Reading an antibody interface on DnaJ homolog subfamily B member 9

This site on DnaJ homolog subfamily B member 9, an Hsp70 co-chaperone, poses a mixed chemical problem. Its helices and connecting loop present basic, acidic and hydrophobic side chains close together, so an antibody Fv has to bury nonpolar surface without stranding charges.

Target: MGKDYYNVLGIQKGATEDEIKKAYRKQALRYHPDKNKSPKAEDKFKEIAEAYDVLSDPKKKDVYDRFGEEGTCSVDQTQHVVIKSDE

Starting Fv: VH: EVKLVESGGGLVAPGGSLKLSCAASGFKFAYYDMSWVRQTPEKRLEWVAYINFIRGETYYPDTVKGRFTISRDNAKNTLYLQMSSLKSEDTAIYYCIRSFFDIRYWGQGTTLTVSS VL: DVLMTQTPLSLPVSLGDQASISCRSSQTLEDSDGDNYLEWYLQKPGQSPKLLIYRASTRLSGVPDRFSGSGSGTDFTLKISRVEAEDLGVYYCFQSFTENRTFGGGTKLEIK

Backbone model:
């Protein structure tokens, strides 16, 4: 089960480019490890940055919206789910 | 304490090349956008290169595009500016800039002089 | 490119005076949410520029409240309510609205 990048940013699927940018700014300011010294801040910031990396790039966002996190992963581009059309 | 210390400036003939470095300390370098701004002898400020932290994407104005290359080494906490085909118009103090959205921190500057 | 025009180029004052510096851009710096991507910097002699105000009107932490920024769209103003000796230097406005970020030409605040 992949990450929900919209939930990481605290927004809904279908958010506009501006809404994604504003949400990223809000979360990044909250959790930047130089500003937030809690034990989990760096991990949360990395999640926020990863969400923005995908959602702010039109190509990555399009793939993610269609196929989830697995479709945006660069680890194994040759793995594909073969969808049977006859059943 | 946040520190940005530029180095590598000097005197170069027109057409020459030079690489500037910016040593960063006191903050998590990998999580900031970085840039170079120069100040001419006439005190004009010009933004000359930008690199984001998320994807390492770079941006240049037309005045330096193709001649200047910004790069970063997050393991060494160091920002670079490779300059080639230098012109007398490139004579300036070059500042390393750390950016987090619209909050910016400037280094000390290093001087490049391009003179025959 | 966005042209940033500052006036005046030189602003002589006496200590304790109010100072006002204007910055005009060749296009709007305001986004669809009403945020203005305009910054003000002070460069003291022999130093690098230091950020004072971002988003046209927000003071950076540690900047005295005698500094205030205002304006929107294409017209912006920096005011200093009571000029002190440490306020002397060159003030620059800066826009980050476009990818090719640009500075104003500077305003030198100096003693009469």
């Amino acid at each position: 089960m992949g990450k929900d990048y919209y939930n990481v940013l605290g927004i809904q699927k279908g958010a506009t480019e501006d809404e994604i940018k504003k949400a990223y700014r809000k979360q990044a300011l909250r959790y930047h490890p130089d500003k937030n010294k809690s034990p989990k801040a760096e991990d949360k910031f990395k999640e926020i940055a990863e969400a923005y990396d995908v959602l702010s790039d039109p190509k990555k966002k399009d793939v993610y919206d269609r196929f989830g996190e697995e479709g945006t992963c660069s680890v194994d581009q040759t793995q594909h789910v073969v969808i049977k059309s006859d059943e | 304490e946040v520190k940005l210390v530029e180095s590598g400036g000097g005197l170069v003939a027109p057409g020459g090349s030079l690489k500037l470095s910016c040593a960063a300390s006191g903050f998590k370098f990998a999580y900031y956008d970085m840039s170079w701004v120069r100040q001419t002898p006439e005190k004009r400020l010009e933004w000359v290169a930008y690199i984001n932290f998320i994807r390492g994407e770079t941006y240049y104005p037309d005045t330096v595009k193709g001649r200047f290359t910004i790069s970063r080494d997050n393991a060494k906490n160091t920002l670079y500016l490779q300059m080639s085909s230098l012109k007398s118009e490139d004579t300036a103090i070059y500042y390393c800039i750390r950016s987090f959205f619209d909050i910016r921190y400037w280094g000390q500057g290093t001087t490049l002089t391009v003179s025959s | 490119d966005v042209l940033m025009t500052q006036t005046p180029l030189s602003l002589p004052v006496s200590l304790g005076d109010q100072a006002s510096i204007s910055c005009r851009s060749s296009q709007t710096l305001e986004d669809s949410d009403g945020d203005n991507y305009l910054e003000w910097y002070l460069q003291k002699p022999g130093q690098s520029p230091k950020l004072l105000i971002y988003r046209a009107s927000t003071r950076l932490s540690g900047v005295p409240d005698r500094f205030s920024g205002s304006g929107s769209g294409t017209d912006f103003t920096l005011k200093i309510s009571r000029v002190e000796a440490e306020d002397l230097g060159v003030y620059y406005c800066f826009q980050s609205f476009t990818e090719n970020r640009t500075f104003g030409g500077g305003t030198k605040l100096e003693i009469k």

Numbering runs sequentially along each chain. Binder residues are marked heavy or light, and all others are the target's. Every structure and effect here comes from computation, not measurement. The template is the best design so far, initially the starting Fv.

1. Here is the prediction for heavy Tyr31→Phe, Phe101→Gly and Asp102→Ala with light Arg55→Tyr: binding is sharply down. No reliable pose emerges. In the template, heavy Phe101 in CDR-H3 covers Tyr24, Arg25, Ala28 and Leu29, while heavy Asp102 pairs with Arg25. Stripping both side chains plausibly costs a lot, though the four changes cannot be separated.

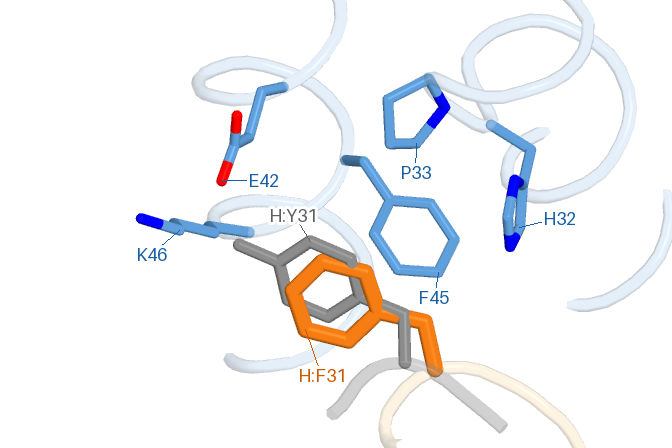
Heavy Tyr31→Phe by target His32, Pro33, Glu42, Phe45 and Lys46, with the old side chain gray, the new orange and the target blue. Only one of the repeated predictions is pictured each time, with dashes for its possible hydrogen bonds; some don't hold up in repeat predictions, and the text doesn't count them.

2. Against the target, the heavy Tyr32→Trp and Phe101→Glu variant is predicted to perform worse than the template. Heavy Trp32 keeps the tyrosine's contacts with His32 and Asp34. Heavy Glu101 forms a salt bridge to Arg25 but abandons Tyr24, Ala28 and Leu29, suggesting that an ion pair poorly replaces nonpolar packing here.

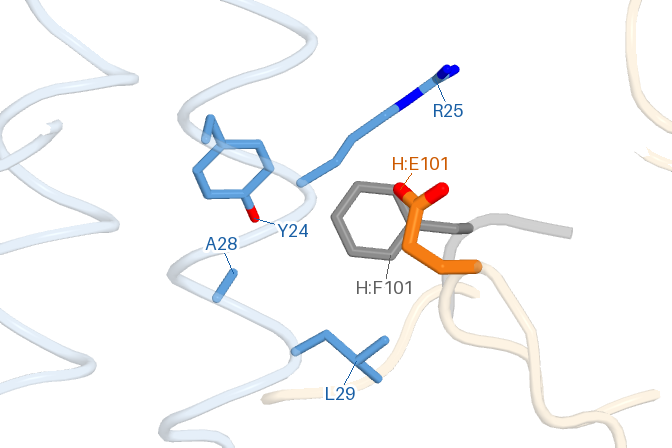
Heavy Phe101→Glu by target Tyr24, Arg25, Ala28 and Leu29.

3. If the binder takes on heavy Tyr31→Phe and Phe101→Leu, its engagement is expected to be enhanced. Heavy Phe31 in CDR-H1 loses the hydrogen bond to Glu42 and packing on His32, but keeps its backbone bond to His32 and adds Lys46 to its packing on Pro33, Glu42 and Phe45. Heavy Leu101 reaches the same four residues as phenylalanine, so a ring seems unnecessary there. Heavy Ile54 moves from Tyr24 and Tyr52 toward Lys46, Ala49 and Glu50. Both changes enter the template.

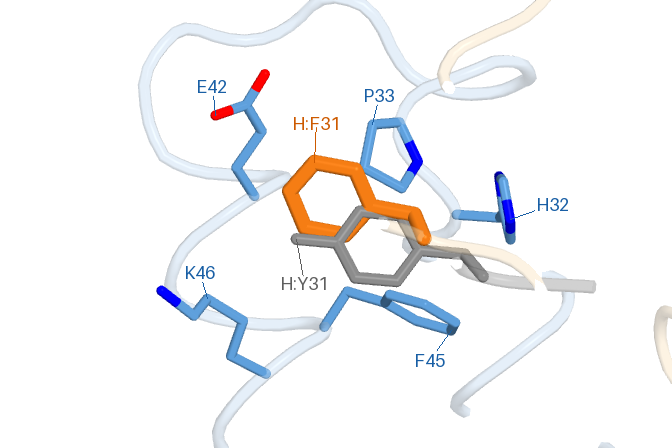
Heavy Tyr31→Phe by target His32, Pro33, Glu42, Phe45 and Lys46.

4. The heavy Leu101→Trp and light Asp31→Gln variant is modelled to engage far less strongly than the template. The indole reaches Lys21 but leaves Ala28 and Leu29, perhaps because it is too bulky to sit there. Light Gln31 only grazes Asp18 and Lys21, and the salt bridges from light Asp31 and Asp35 to Lys22 both disappear.

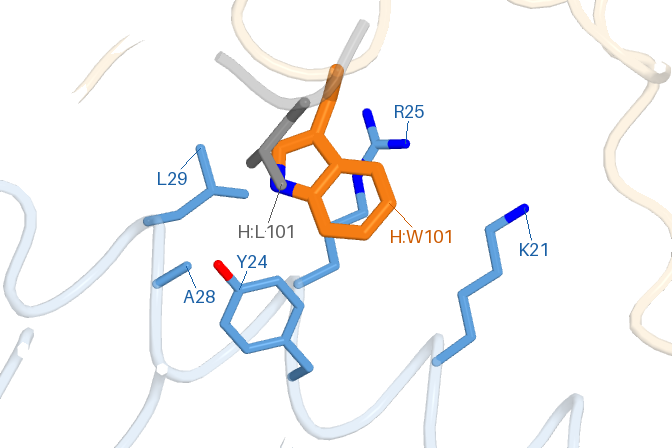
Heavy Leu101→Trp by target Lys21, Tyr24, Arg25, Ala28 and Leu29.

5. Here heavy Lys28→Arg and Tyr32→Gln with light Asp31→Arg and Asp35→Gln greatly lower predicted binding. The pose is unresolved. The changes remove the ring lying against His32 and Asp34, plus two acidic partners of Lys22, one of which becomes a potentially repulsive cation.

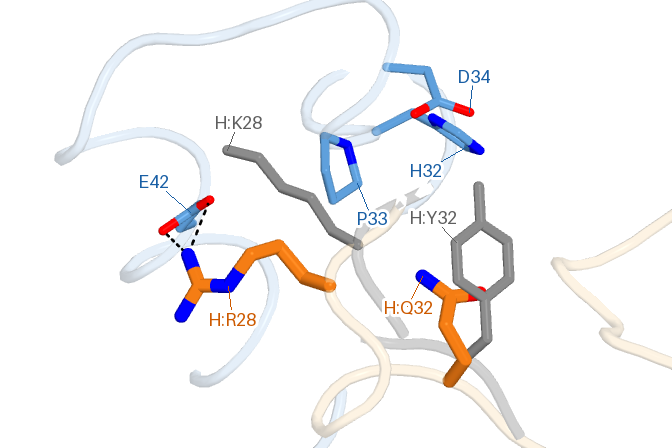
Heavy Lys28→Arg and Tyr32→Gln by target His32, Pro33, Asp34 and Glu42.

6. The call for heavy Phe53→Tyr, Ile54→Met and Phe100→Asn with light Ser32→His is that computed binding is far down. There is no dependable pose. In the template, heavy Phe53 rests on Phe45 and Ala49, and heavy Phe100 on Ala28, Leu29, His32 and Phe45. Polar groups probably suit these surfaces badly, and light Ser32's hydrogen bonding to Asp18 is also at stake.

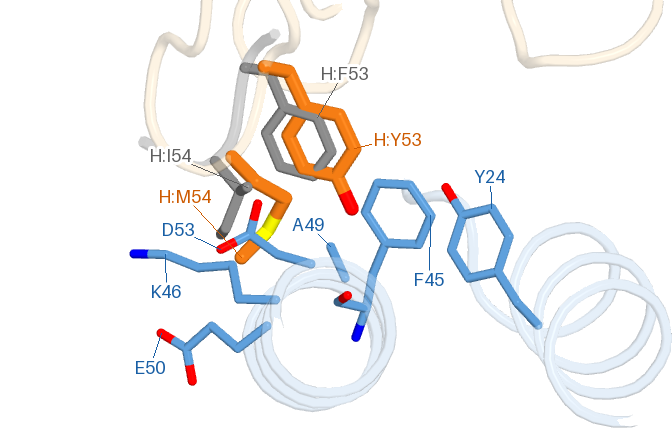
Heavy Ile54→Met and Phe53→Tyr, laid onto the earlier pose, by target Phe45, Lys46, Ala49, Glu50 and Asp53.

7. The heavy Lys28→Tyr and Tyr32→Glu variant performs much worse than the template in the prediction. No placement is trustworthy. Heavy Lys28 can no longer pair with Glu42, and a carboxylate replaces the tyrosine that hydrogen-bonds to Asp34, where repulsion would be unsurprising.

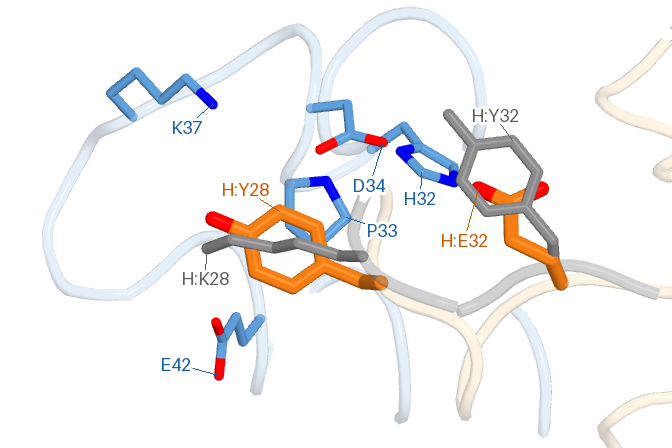
Heavy Lys28→Tyr and Tyr32→Glu, laid onto the earlier pose, by target His32, Pro33, Asp34 and Glu42.

8. With heavy Phe27→Tyr and Phe100→Leu, engagement is predicted to be severely impaired. The pose is again uncertain. Heavy Phe27 merely brushes Asp34, whereas heavy Phe100 spans four target residues, making the lost ring the likelier cause.

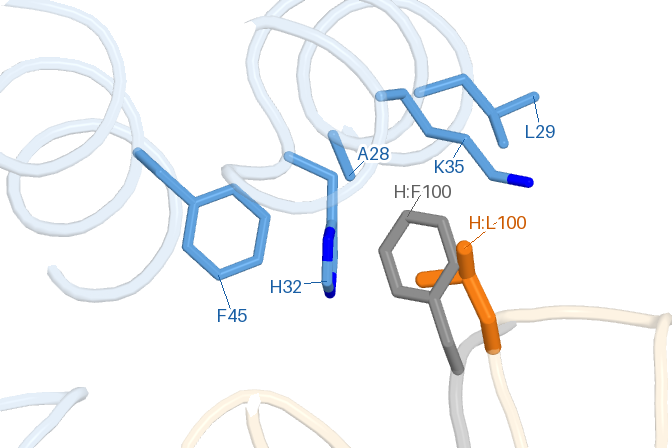
Heavy Phe100→Leu by target Ala28, Leu29, His32 and Phe45.

9. The light Asp35→Leu and Thr98→Ser variant is expected to engage more strongly than the template. Light Leu35 in CDR-L1 exchanges the Lys22 salt bridge for packing on Arg25, whose aliphatic stem can suit leucine. Light Ser98 makes no steady contact. The pose shifts: light Asp31 and Ser32 bond to Lys21, while light Ser32 releases Asp18 and heavy Asp102 releases Arg25. The gain may reflect this whole rearrangement, and both changes carry forward.

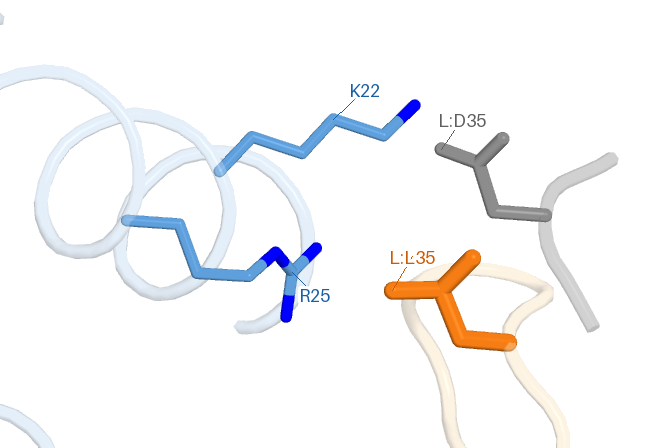
Light Asp35→Leu by target Lys22 and Arg25.

10. Here heavy Ala30→Arg and Thr58→Pro keep predicted binding about steady. Neither original residue has a lasting target contact. The pose shifts and heavy Arg30 sits near the like-charged Lys46, with no evident net penalty. The template stays.

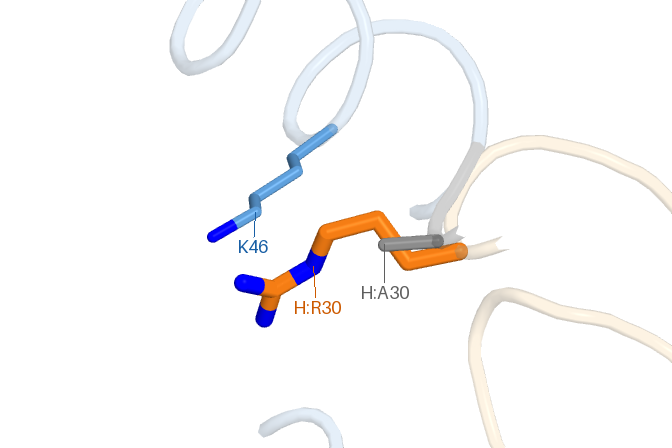
Heavy Ala30→Arg by target Lys46.

11. For heavy Phe31→Lys and Ile103→Lys, the prediction is that binding is steeply down. No convincing pose forms. Heavy Lys31 puts a charge where a ring packs on Pro33 and Phe45, next to Lys46. Heavy Ile103 has no steady target contact, so any effect there may be indirect.

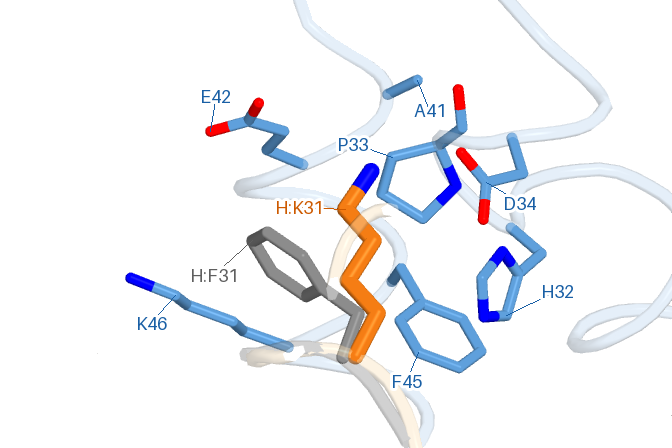
Heavy Phe31→Lys, laid onto the earlier pose, by target Pro33, Glu42, Phe45 and Lys46.

12. The variant with heavy Phe27→Tyr, Arg55→Phe and Glu57→Phe plus light Ser32→Phe is computed to perform worse than the template. In a shifted pose, heavy Phe55 packs on Glu50 and Asp53 and light Phe32 on Asp18. Lost are the CDR-H2 salt bridges to Asp53 and Lys60 and the serine's bond to Lys21, so rings seem poor substitutes on these charged edges. Heavy Tyr27 still just grazes Asp34, supporting the suspicion of heavy Leu100 in variant 8.

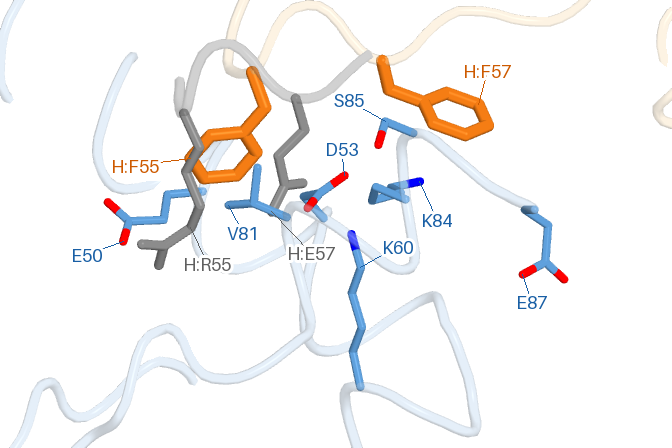
Heavy Arg55→Phe and Glu57→Phe by target Glu50, Asp53 and Lys60.

13. If the binder takes on heavy Lys28→Ser and Asp102→Gln with light Phe97→Gln and Glu99→Thr, the model expects enhanced engagement. Heavy Ser28 gives up the Glu42 salt bridge and packing on Pro33 and Asp34, but keeps the backbone bond to Asp34 and adds another hydrogen bond to it. The other three positions have no steady contact before or after. Light Ser32 gains a bond to Glu17, and light Asp31 no longer crowds that acid. No single change can be credited, and all four join the template.

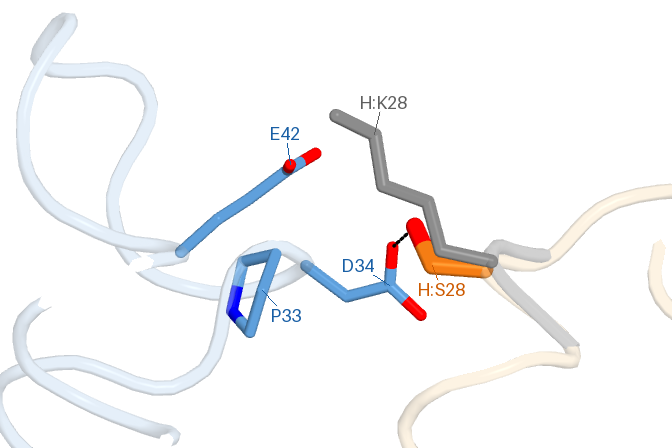
Heavy Lys28→Ser by target Pro33, Asp34 and Glu42.

14. The heavy Phe53→Lys, Glu57→Val and Phe100→Leu variant, with light Arg55→Ser, is predicted to engage far less strongly than the template. It finds no reliable pose. Both replaced rings pack on Phe45, and heavy Glu57 pairs with Lys60. Removing light Arg55's like charge near Arg25 apparently cannot compensate.

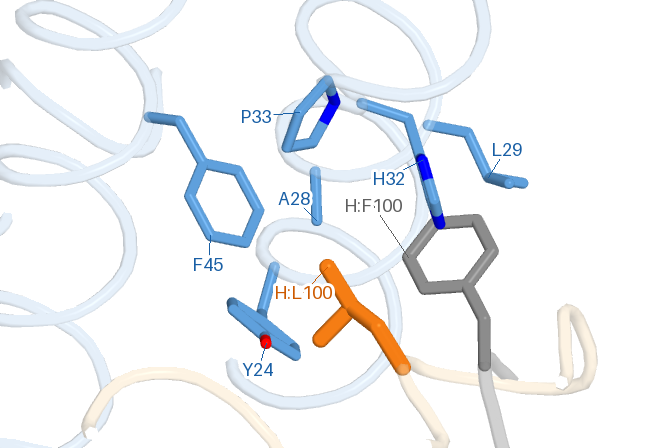
Heavy Phe100→Leu by target Ala28, Leu29, His32 and Phe45.

15. Here heavy Glu57→Lys and Phe100→Leu lower modelled binding drastically. Heavy Leu100 retains only His32, losing Ala28, Leu29 and Phe45, which suggests that leucine cannot span this patch. Heavy Lys57 forfeits the Lys60 salt bridge and finds no steady partner.

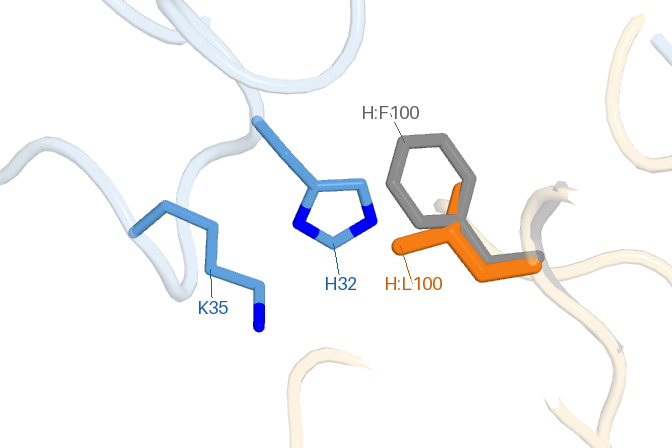
Heavy Phe100→Leu by target His32 and Lys35, with the old binder laid onto the new pose.

16. The call for heavy Phe31→Gly and Phe100→Leu is that predicted binding is far down. The pose is undetermined, and two rings that contact Phe45 are gone. Every variant with heavy Leu100 fares much worse, although that change never appears alone.

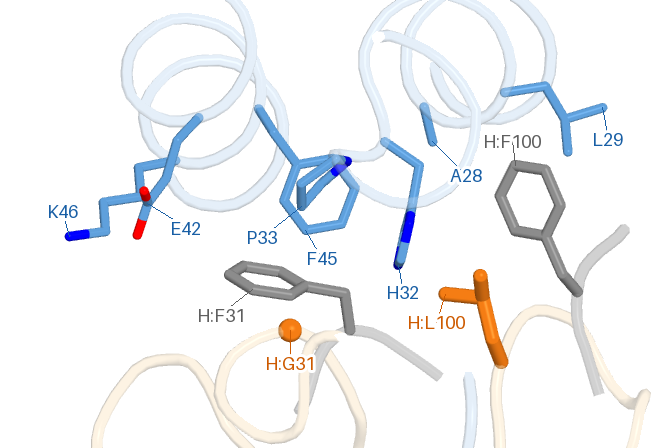
Heavy Phe31→Gly and Phe100→Leu by target Ala28, Leu29, His32, Pro33 and Phe45.

17. The variant with heavy Phe27→His, Tyr59→Phe and Leu101→Gln plus light Arg55→Met is predicted to perform far worse than the template. Heavy Gln101 trades packing on Tyr24 and Leu29 for contacts with Arg25, including a bond to its backbone. The pose shifts, heavy Ser28 loses its backbone bond to Asp34, and heavy Ile54 leaves Ala49 and Glu50. Heavy Phe59's new contact with Ser85 seems little recompense.

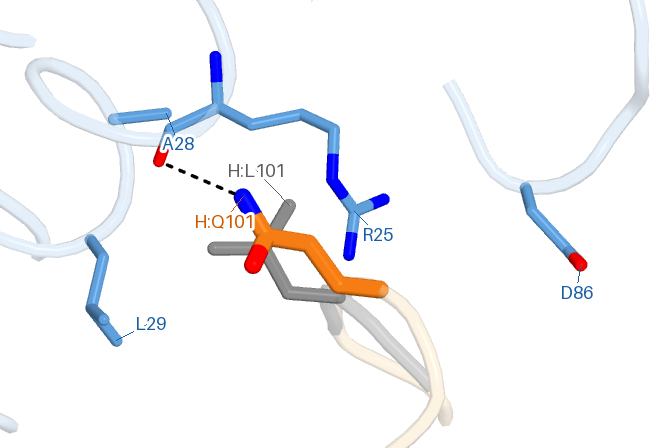
Heavy Leu101→Gln by target Arg25, Ala28 and Leu29, with the old binder laid onto the new pose.

The best design is variant 13, which includes the changes from variants 3 and 9. It has a confidently modelled interface and far better predicted binding than the start.

Final Fv: VH: EVKLVESGGGLVAPGGSLKLSCAASGFSFAFYDMSWVRQTPEKRLEWVAYINFIRGETYYPDTVKGRFTISRDNAKNTLYLQMSSLKSEDTAIYYCIRSFLQIRYWGQGTTLTVSS VL: DVLMTQTPLSLPVSLGDQASISCRSSQTLEDSDGLNYLEWYLQKPGQSPKLLIYRASTRLSGVPDRFSGSGSGTDFTLKISRVEAEDLGVYYCFQSQSTNRTFGGGTKLEIK

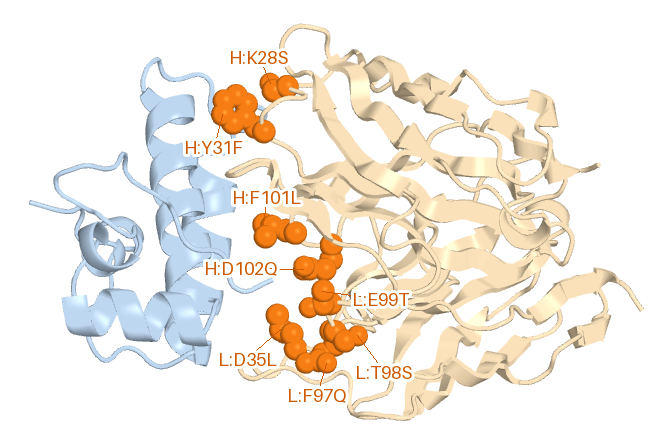
The final complex, with the target pale blue, the binder pale orange and side chains differing from the start as orange spheres.

The predictions favor a hydrophobic center: phenylalanines at heavy 31, 53 and 100 around Phe45, heavy Ile54 along Lys46 to Asp53, and a medium nonpolar residue at heavy 101 against Tyr24 and Leu29. Around that center they favor matched polar groups. Heavy Ser28 and Tyr32 bond to Asp34, heavy Arg55 and Glu57 pair with Asp53 and Lys60, and light Asp31, Ser32, Asp33 and Tyr37 meet Glu17, Lys21 and Arg25. Some salt bridges, such as those from heavy 28 and light 35, appear expendable.

Since every variant combines changes, these preferences are inferences. They argue against losing the ring at heavy 100, putting glycine, tryptophan or a polar residue at heavy 101, charging heavy 31, 32 or 53, and replacing the outer ion pairs with aromatic rings.